The surface this binder covers is a patchwork of helix and loop: one helix offers a greasy face flanked by charged and polar groups, and several loops beside it add glycines, prolines and a few basic side chains. It belongs to a CoA binding domain-containing protein from Lipomyces, and the chain used here may be only one domain of it. The binder is a nanobody, a single antibody domain that makes most of its contacts through three loops, CDR1 to CDR3.

Target sequence: MITVTHQSTCSEIQRRFCRSATDYPGFSFHFSITCLQYSKISIMSIEPLRQFFSARAYAVVGASPDPTKYGNKVLKWYIDHKLPATGINPREVVIYGVQSLPSVSALLNESGAEHISVSVITPPRVSKMLLKEINELGDKVKGVWFQPGSFDDATLDAARDGLNVIAGGRCVLVEGENGLRAVANL

Starting binder sequence: QVQLQESGGGLVQSGGSLRLSCAASRNISSLQIMGWYRQAPGNQRELVASISNGGYTSYVDSVKGRFTISRDIAENTVYLQMNSLNPEDTAVYYCKGYYFTDGDMDSYWGKGTQVTVSS

Backbone model:
Amino acid sequence: MITVTHQSTCSEIQRRFCRSATDYPGFSFHFSITCLQYSKISIMSIEPLRQFFSARAYAVVGASPDPTKYGNKVLKWYIDHKLPATGINPREVVIYGVQSLPSVSALLNESGAEHISVSVITPPRVSKMLLKEINELGDKVKGVWFQPGSFDDATLDAARDGLNVIAGGRCVLVEGENGLRAVANL
Amino acid sequence: QVQLQESGGGLVQSGGSLRLSCAASRNISSLQIMGWYRQAPGNQRELVASISNGGYTSYVDSVKGRFTISRDIAENTVYLQMNSLNPEDTAVYYCKGYYFTDGDMDSYWGKGTQVTVSS
Repeated sequence: MITVTHQSTCSEIQRRFCRSATDYPGFSFHFSITCLQYSKISIMSIEPLRQFFSARAYAVVGASPDPTKYGNKVLKWYIDHKLPATGINPREVVIYGVQSLPSVSALLNESGAEHISVSVITPPRVSKMLLKEINELGDKVKGVWFQPGSFDDATLDAARDGLNVIAGGRCVLVEGENGLRAVANL
Repeated sequence: QVQLQESGGGLVQSGGSLRLSCAASRNISSLQIMGWYRQAPGNQRELVASISNGGYTSYVDSVKGRFTISRDIAENTVYLQMNSLNPEDTAVYYCKGYYFTDGDMDSYWGKGTQVTVSS
């Protein structure tokens, strides 16, 4: 249950998260008041980002060498934050000194990374086609973050069960640092 | 171009509350993400809270449970309700809006409003 709109469901979410928290001494400290404050939205919003930023490599699908384009700005964000990111572009170009690759699978193969996360800045129809590849990669993909404008309902419906999908108009340029802080102690 | 104007800052005692407002010069629904940032003297500007067109909100850890971001589409305004203020919240608060079209992204800053929390 991701969307929670009733106060009693807060108690059920609290039990699920607090069971995990009691296994970790630092989490039990926040059990009573913090759990109420982090009820349905805050807690659920950070866990997908924490999973996303646990990856060893990052693919930016729709990256562009043109610095005025959104895909360029997203790739720059990863580079500026010292994350190992590569642009995915059918036209093989160099962006910020990094050779682009034609697919997410190519990046997994060339990087040797065990897990990858994917930021997507492509039209919804292209994003839906990408999910065919992503679904086949299974657990090697820690998350797929559809940037604003890159998805529609048909795109999201194509994602396999259990895939960590970040969408809903969420942008890495806005929330990325908060996500990085969520994993900073690892 | 979008013009953003903050208001509602001022001096408040520790433990007090303030509500900041950010009025936009055009339909706020066209700004797919709105955020509040703050900058204390000698520090870099940092994100405080953000809200998307769908109502999805995000907060930095230091303000969770104390601050609430919201928006009023009819008034073209985004709010930051700040409760349980402490001196560490003293900063200039800036509104920022993000506009996404066809592979492009633009963003716009407000002019800022001072918040001072006395002990």

Numbering simply counts along each chain, not by an antibody scheme. The structures and the effects on binding described here all come from a prediction model, not from experiments, and real binding may differ.

In the starting model, CDR1 Ile33 sat against target Cys171 and Val174, and framework Leu47 also met Val174. In CDR2, Tyr56 hydrogen-bonded to target Ser45 and Arg170, Ser58 lay on Glu175, and the backbone of Tyr59 bonded to Asn178. CDR3 supplied the rest. Tyr98 covered Val174, Phe100 nestled among Tyr70, Pro148 and Cys171, and Gly103 paired backbone to backbone with Tyr70. Asp104 formed a salt bridge with Lys69, while Met105 covered Tyr70 and Lys73 and bonded to Lys73 through its backbone.

Each step below was judged against the incumbent, the best design up to that point.

## Step 1: T57L + Y98F

Thr57, in CDR2, only grazed target Ser45. Tyr98, in CDR3, lay against Val174 on the target's helix.

Predicted affinity rose, and the double swap became the incumbent. Phe98 kept the contact with Val174, while Leu57 made no lasting contact with the target. Phenylalanine lacks tyrosine's polar hydroxyl, which may suit a greasy neighbor like valine, but the two swaps came together and their shares can't be separated.

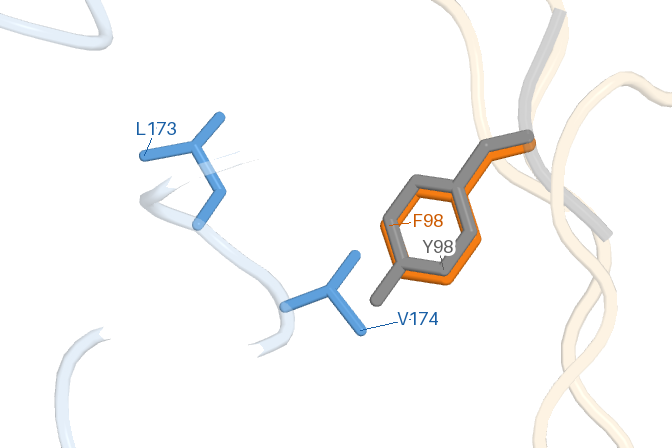
Close-up of Y98F, with the old side chain in gray, the new one in orange, and target residues Leu173 and Val174 in blue. Throughout, dashed lines are the polar contacts of just the one model drawn; some don't hold up in repeat predictions, and the text doesn't count them.

## Step 2: G103M

Gly103, near the tip of CDR3, had no side chain to offer; its contribution was the backbone pairing with target Tyr70.

Predicted affinity stayed level, so the incumbent was kept. Met103 preserved the backbone pairing and spread over target Ile121, Thr122, Pro123 and Gly149. The binder moved slightly, however, and Met105 lost its contact with Leu173. The new greasy contact was probably offset by such adjustments elsewhere.

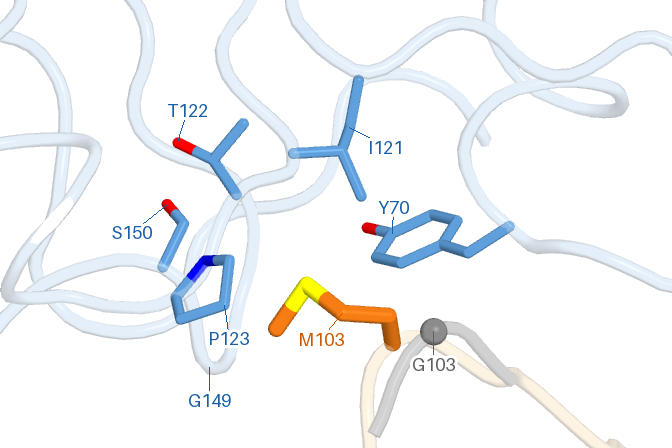
Close-up of G103M, with target residues Tyr70, Ile121, Thr122, Pro123, Gly149 and Ser150.

## Step 3: Y56D + S58N

In the incumbent, CDR2 Tyr56 both hydrogen-bonded to target Arg170 and lay against it. Ser58, two positions along, rested on Glu175.

There was a large drop in predicted affinity, and the pair was set aside. Asp56 lost the hold on Arg170 and made only slight contact with Gly168 and Gly169, whereas Asn58 stayed on Glu175. Although aspartate's charge is opposite to arginine's, the model did not pair them; the loss of the tyrosine's broad contact is a likely factor, though this step alone can't clear Asn58.

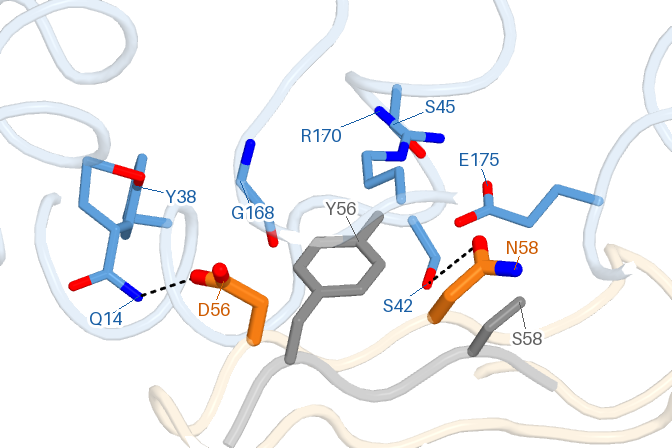
Close-up of Y56D + S58N, with target residues Gln14, Tyr38, Ser42, Ser45, Gly168, Arg170 and Glu175.

## Step 4: S52T

Ser52 sat in CDR2 beside target Gly168 and Gly169, making only glancing contact with them.

Predicted affinity rose, and S52T joined T57L and Y98F in the incumbent. Thr52 touched the same two glycines just as lightly, and the binder settled into a slightly shifted position. Threonine is a little larger and greasier than serine, but the listed contacts don't explain the gain.

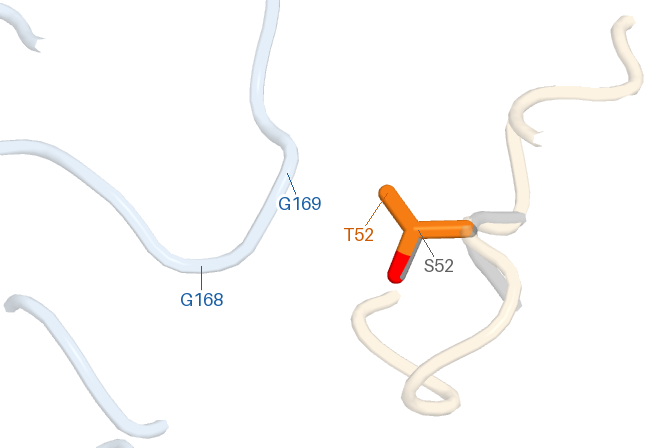
Close-up of S52T, with the old binder laid onto the new pose and target residues Gly168 and Gly169.

## Step 5: G54T + S58N

Gly54, in CDR2, had no lasting contact with the target, and Ser58 again lay on Glu175.

Neither a gain nor a loss was predicted: affinity held steady and the incumbent remained. That came despite new polar contacts. The side chain of Thr54 hydrogen-bonded to the backbone of Gly168, and Asn58 stayed on Glu175 while adding a hydrogen bond to Asn178. Polar groups give up bonds to water when they are buried, which may be why these additions brought no net benefit.

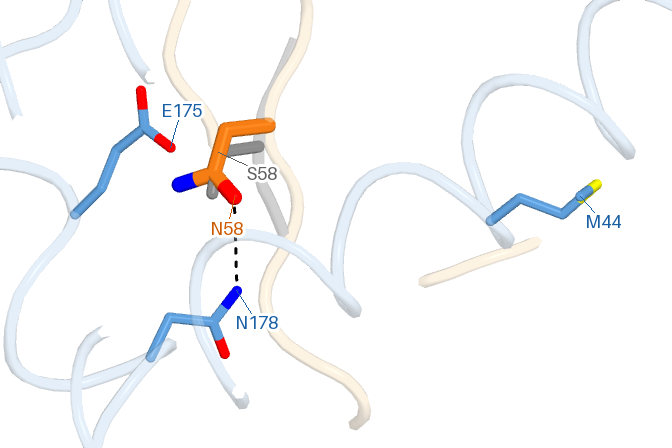
Close-up of S58N, with target residues Met44, Glu175 and Asn178.

## Step 6: Y56W + M105F

Tyr56 still held target Arg170 by hydrogen bond and contact. In CDR3, Met105 covered Tyr70 and Lys73, and its backbone bonded to Lys73.

Predicted affinity fell, and the incumbent stood. Trp56 reached across Val4, Ser45 and Arg170 but lost the hydrogen bond. Phe105 touched Tyr70, Lys73 and Leu173, yet the backbone bond to Lys73 was gone. Two larger aromatic side chains thus brought more neighbors at the cost of two hydrogen bonds, a plausible reason for the fall, with the blame still shared between the swaps.

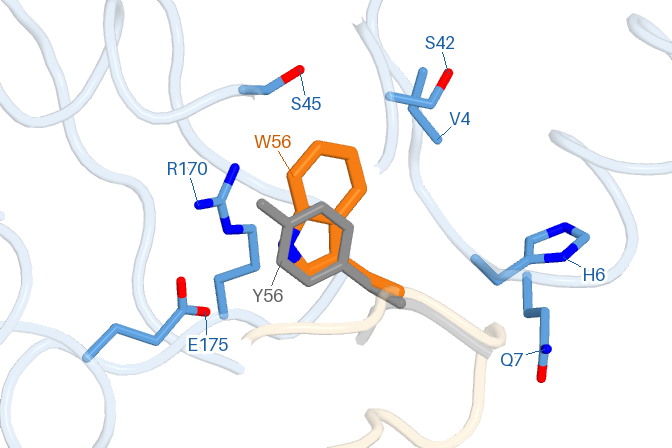
Close-up of Y56W, with target residues Val4, His6, Gln7, Ser42, Ser45, Arg170 and Glu175.

## Step 7: M105W

This swap returned to Met105 alone, with its contacts to target Tyr70 and Lys73 and its backbone bond to Lys73.

Here predicted affinity fell by a large margin, and the swap was dropped. Trp105 kept only Tyr70; both the contact with Lys73 and the backbone bond to it disappeared. Tryptophan is much bulkier than the flexible methionine, and it probably could not fit without disturbing this stretch of CDR3.

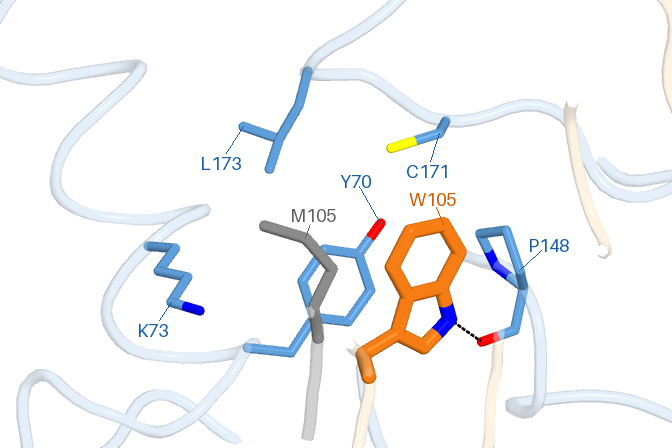
Close-up of M105W, with target residues Tyr70, Lys73, Pro148, Cys171 and Leu173.

## Step 8: S58R

Ser58 was the small CDR2 residue resting on target Glu175. Arginine would put a positive charge near that acid, but also a far longer side chain.

A steep fall in predicted affinity followed, and the incumbent was unchanged. The model could not place Arg58 with any confidence, so no particular contact can be read from it. Size is the likeliest problem: the possible attraction to Glu175 did not make up for fitting a long, charged chain where a serine had been.

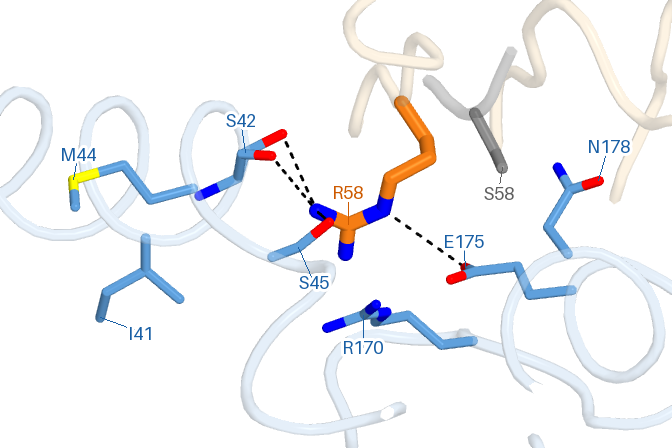
Close-up of S58R, with target residues Ile41, Ser42, Met44, Ser45, Arg170, Glu175 and Asn178.

## Step 9: L57P

Leu57, brought in by the first step, sat in CDR2 without a lasting target contact.

Predicted affinity went down, so leucine stayed. Pro57 touched nothing consistently either, and neighboring Ser58 even gained a hydrogen bond to Glu175 as the binder shifted. The direct contacts therefore don't account for the loss. Proline restricts the backbone, so a strained or reshaped CDR2 is a reasonable guess.

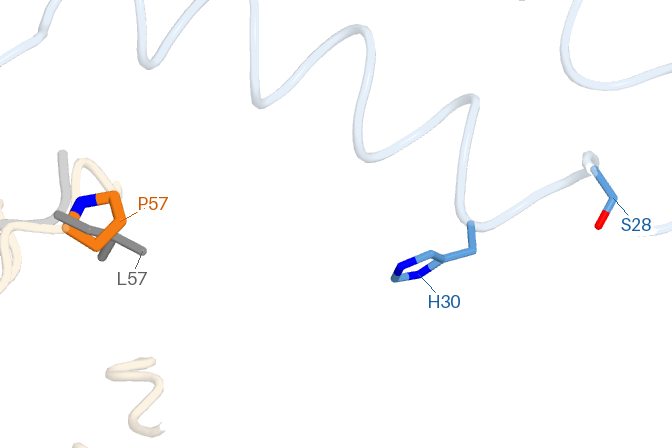
Close-up of L57P, with target residues Ser28 and His30.

## Step 10: I33L + G103P

Ile33, the CDR1 contact, lay on target Cys171 and Val174. Gly103 still held Tyr70 through the backbone pairing.

The result was a large fall in predicted affinity, and neither swap was kept. The binder adopted a different pose, with Leu33 against Phe151 and Gly168 and Pro103 only brushing Thr68 and Lys73. The pairing with Tyr70 was lost. Rigid proline is a poor stand-in for flexible glycine and may have driven the change, but I33L came with it and can't be excused.

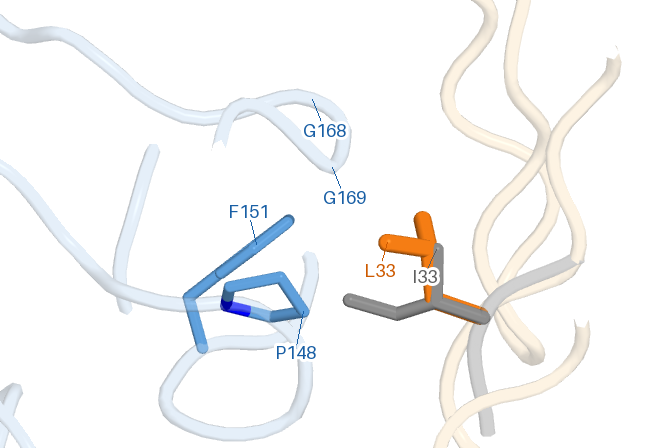
Close-up of I33L, with the old binder laid onto the new pose and target residues Pro148, Phe151, Gly168 and Gly169.

## Step 11: G54A + S58N

Gly54 remained free of the target, and Ser58 remained on Glu175. Alanine adds just one methyl group at position 54.

Predicted affinity was essentially unchanged, leaving the incumbent in place. Ala54 met Gly168, and Asn58 kept Glu175 while hydrogen-bonding to Asn178. Thr52 also gained ground: its side chain bonded to the backbone of Gly168 and touched Gly169 and Arg170. Against that, Tyr56 lost its hydrogen bond to Arg170, so gains and losses within CDR2 may have roughly cancelled.

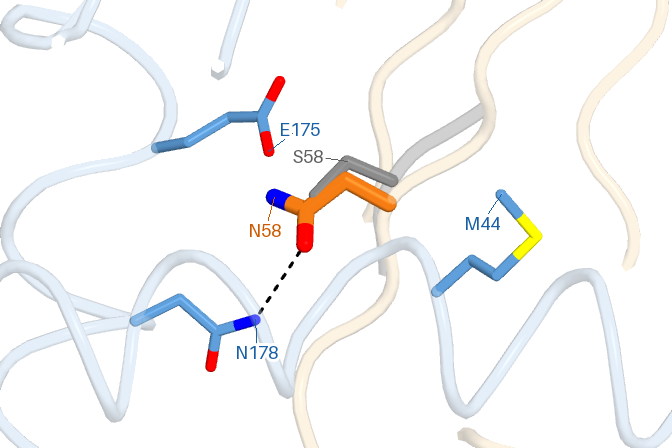
Close-up of S58N, with target residues Met44, Glu175 and Asn178.

## Step 12: G55I + L57T

Neither Gly55 nor Leu57, both in CDR2, had a lasting contact with the target. The pair put a bulky greasy residue at 55 and restored the original threonine at 57.

Predicted affinity dropped, and the incumbent carried on. Ile55 found no partner and Thr57 only skimmed Ile43. Thr52 gained contact with Gly169, but Ser58 came away from Glu175. Replacing flexible glycine with a bulky residue may have disturbed the loop, although the return to threonine could have contributed.

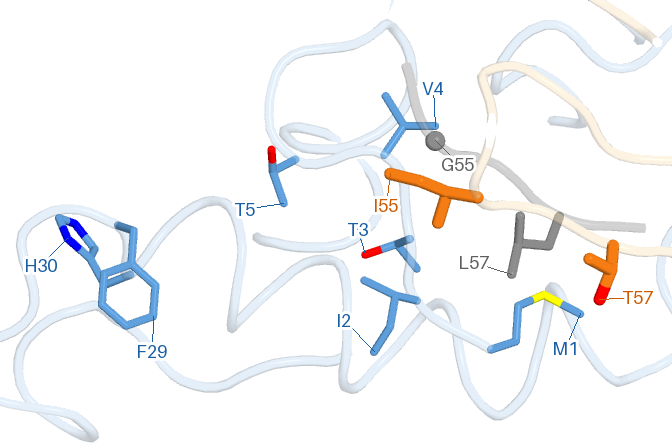
Close-up of G55I + L57T, with target residues Met1, Ile2, Thr3, Val4, Thr5, Phe29 and His30.

## Step 13: T101K + G103M

Thr101, in CDR3, made no lasting target contact, and Gly103 offered its backbone pairing with Tyr70. G103M had been tried alone before S52T was adopted.

Predicted affinity rose, and both swaps entered the incumbent. Met103 lay across target Ile121, Thr122, Pro123 and Gly149, this time without the backbone pairing, while Lys101 reached no target residue. Methionine's greasy side chain suits Ile121 and Pro123, but the gain could equally depend on Lys101, whose role the contacts don't explain, or on the combination.

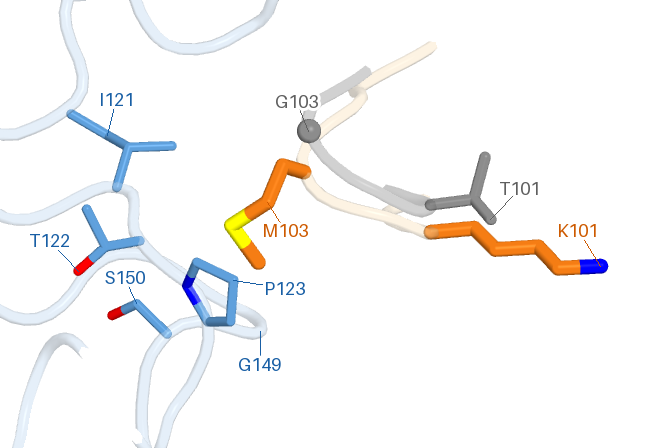
Close-up of T101K + G103M, with target residues Ile121, Thr122, Pro123, Gly149 and Ser150.

## Step 14: Y56I + F100M

By now Tyr56 hydrogen-bonded to target Gln7 and lay on Gln7 and Arg170. Phe100, in the middle of CDR3, sat among Tyr70, Pro148 and Cys171.

Predicted affinity fell, and the incumbent was retained. Ile56 turned to Met44, Gly168 and Arg170, and Met100 touched the same three residues as the phenylalanine had. Leu47, Thr52 and Ser58 gained contacts, but the backbone bond from Tyr59 to Asn178 was lost, as was Met103's contact with Gly149. Losing the aromatic ring at 100 may have mattered, though this pair leaves the cause open.

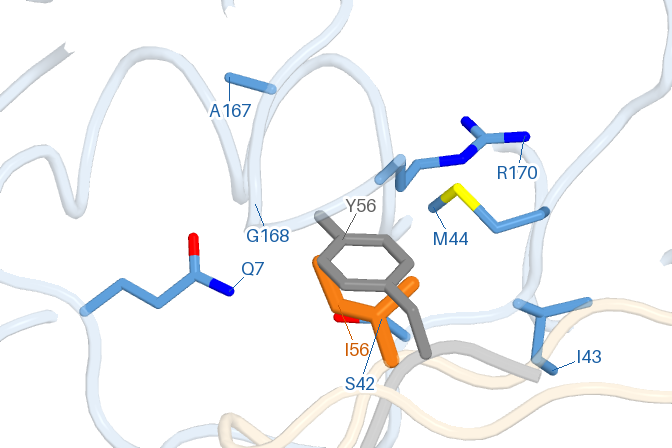
Close-up of Y56I, with target residues Gln7, Ser42, Ile43, Met44, Ala167, Gly168 and Arg170.

## Step 15: F98L

Phe98, adopted in the first step, covered target Val174.

No real change in predicted affinity resulted, so phenylalanine was kept. Leu98 held the same valine. Elsewhere Met103 regained the backbone pairing with Tyr70, and Met105 touched Leu173. Both side chains are greasy, which is probably what Val174 needs most.

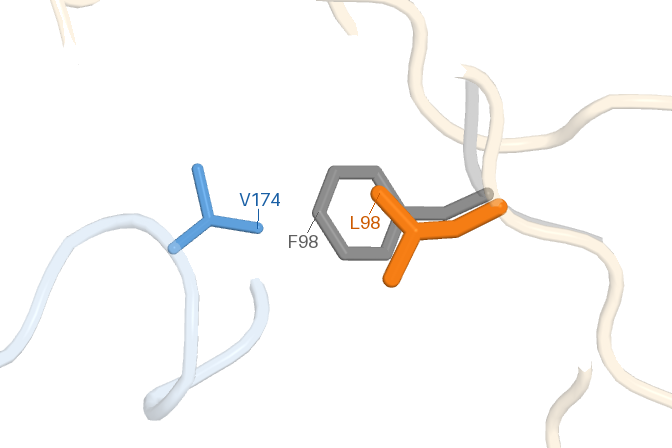
Close-up of F98L, with target residue Val174.

## Step 16: Y56I

This was the same tyrosine swap as in the earlier pair with F100M, now on its own. Tyr56 again began with its hydrogen bond to target Gln7 and its contacts with Gln7 and Arg170.

Predicted affinity was about even with the incumbent, which therefore stayed. Ile56 exchanged Gln7 for Met44 and Gly168 while keeping Arg170, and Ser58 gained a hydrogen bond to Glu175. Greasy contact probably made up for the lost polar one. Since Y56I alone cost nothing noticeable, the earlier fall points to F100M, or to its combination with Y56I.

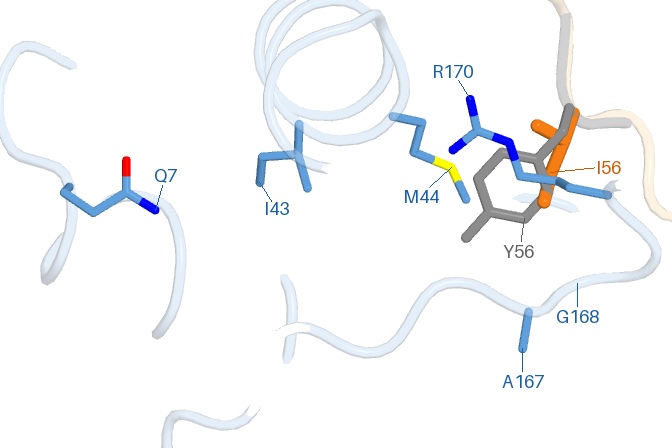
Close-up of Y56I, with target residues Gln7, Ile43, Met44, Ala167, Gly168 and Arg170.

## The best design and what this target wants

The overall best was the incumbent from step 13, carrying S52T, T57L, Y98F, T101K and G103M. Its predicted affinity was far above that of the start, and its modelled interface was confident. It also showed a salt bridge between framework Glu46 and target Arg181.

Final binder sequence: QVQLQESGGGLVQSGGSLRLSCAASRNISSLQIMGWYRQAPGNQRELVASITNGGYLSYVDSVKGRFTISRDIAENTVYLQMNSLNPEDTAVYYCKGFYFKDMDMDSYWGKGTQVTVSS

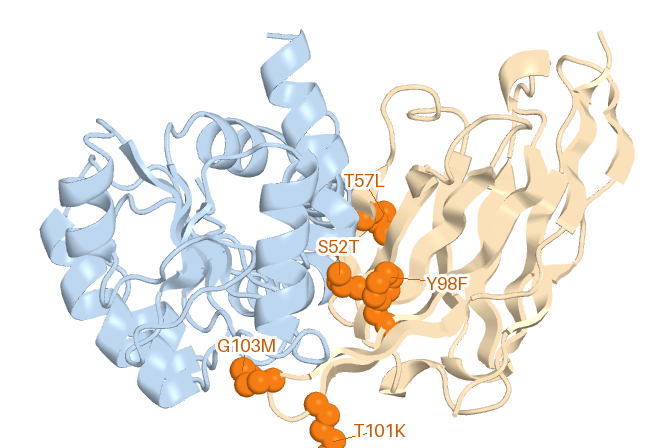
The whole final complex, with the target in pale blue, the binder in pale orange, and the side chains that differ from the start as orange spheres.

The predictions favor a greasy core from CDR3. Position 98 needs a hydrophobic side chain against Val174, and phenylalanine or leucine served equally. At 100, phenylalanine is the safer choice among Tyr70, Pro148 and Cys171. Position 103 can take methionine to cover Ile121 and Pro123, with its clearest benefit seen alongside Lys101; proline there is suspect. Position 105 favors methionine, whose backbone bonds to Lys73. Tryptophan was clearly unfavorable, and phenylalanine was doubtful because it was tried only with Y56W.

CDR2 appears to reward good fit more than extra bonds. Threonine at 52 helped on its own. Position 56 accepts tyrosine or isoleucine, while aspartate and tryptophan appeared only in pairs that lost ground. Position 58 should stay small: serine works, asparagine was neutral in two pairs, and arginine was strongly unfavorable. Leucine at 57 is preferred to proline, even without touching the target, and a bulky residue at 55 looks risky.

Ile33, Asp104 facing Lys69, and the backbone of Tyr59 facing Asn178 are sensible to keep, but the evidence is thin: Ile33 was changed only alongside G103P, and the other two were never changed. Above all, the predictions warn against counting contacts as proof, since several swaps gained hydrogen bonds without any expected gain in affinity.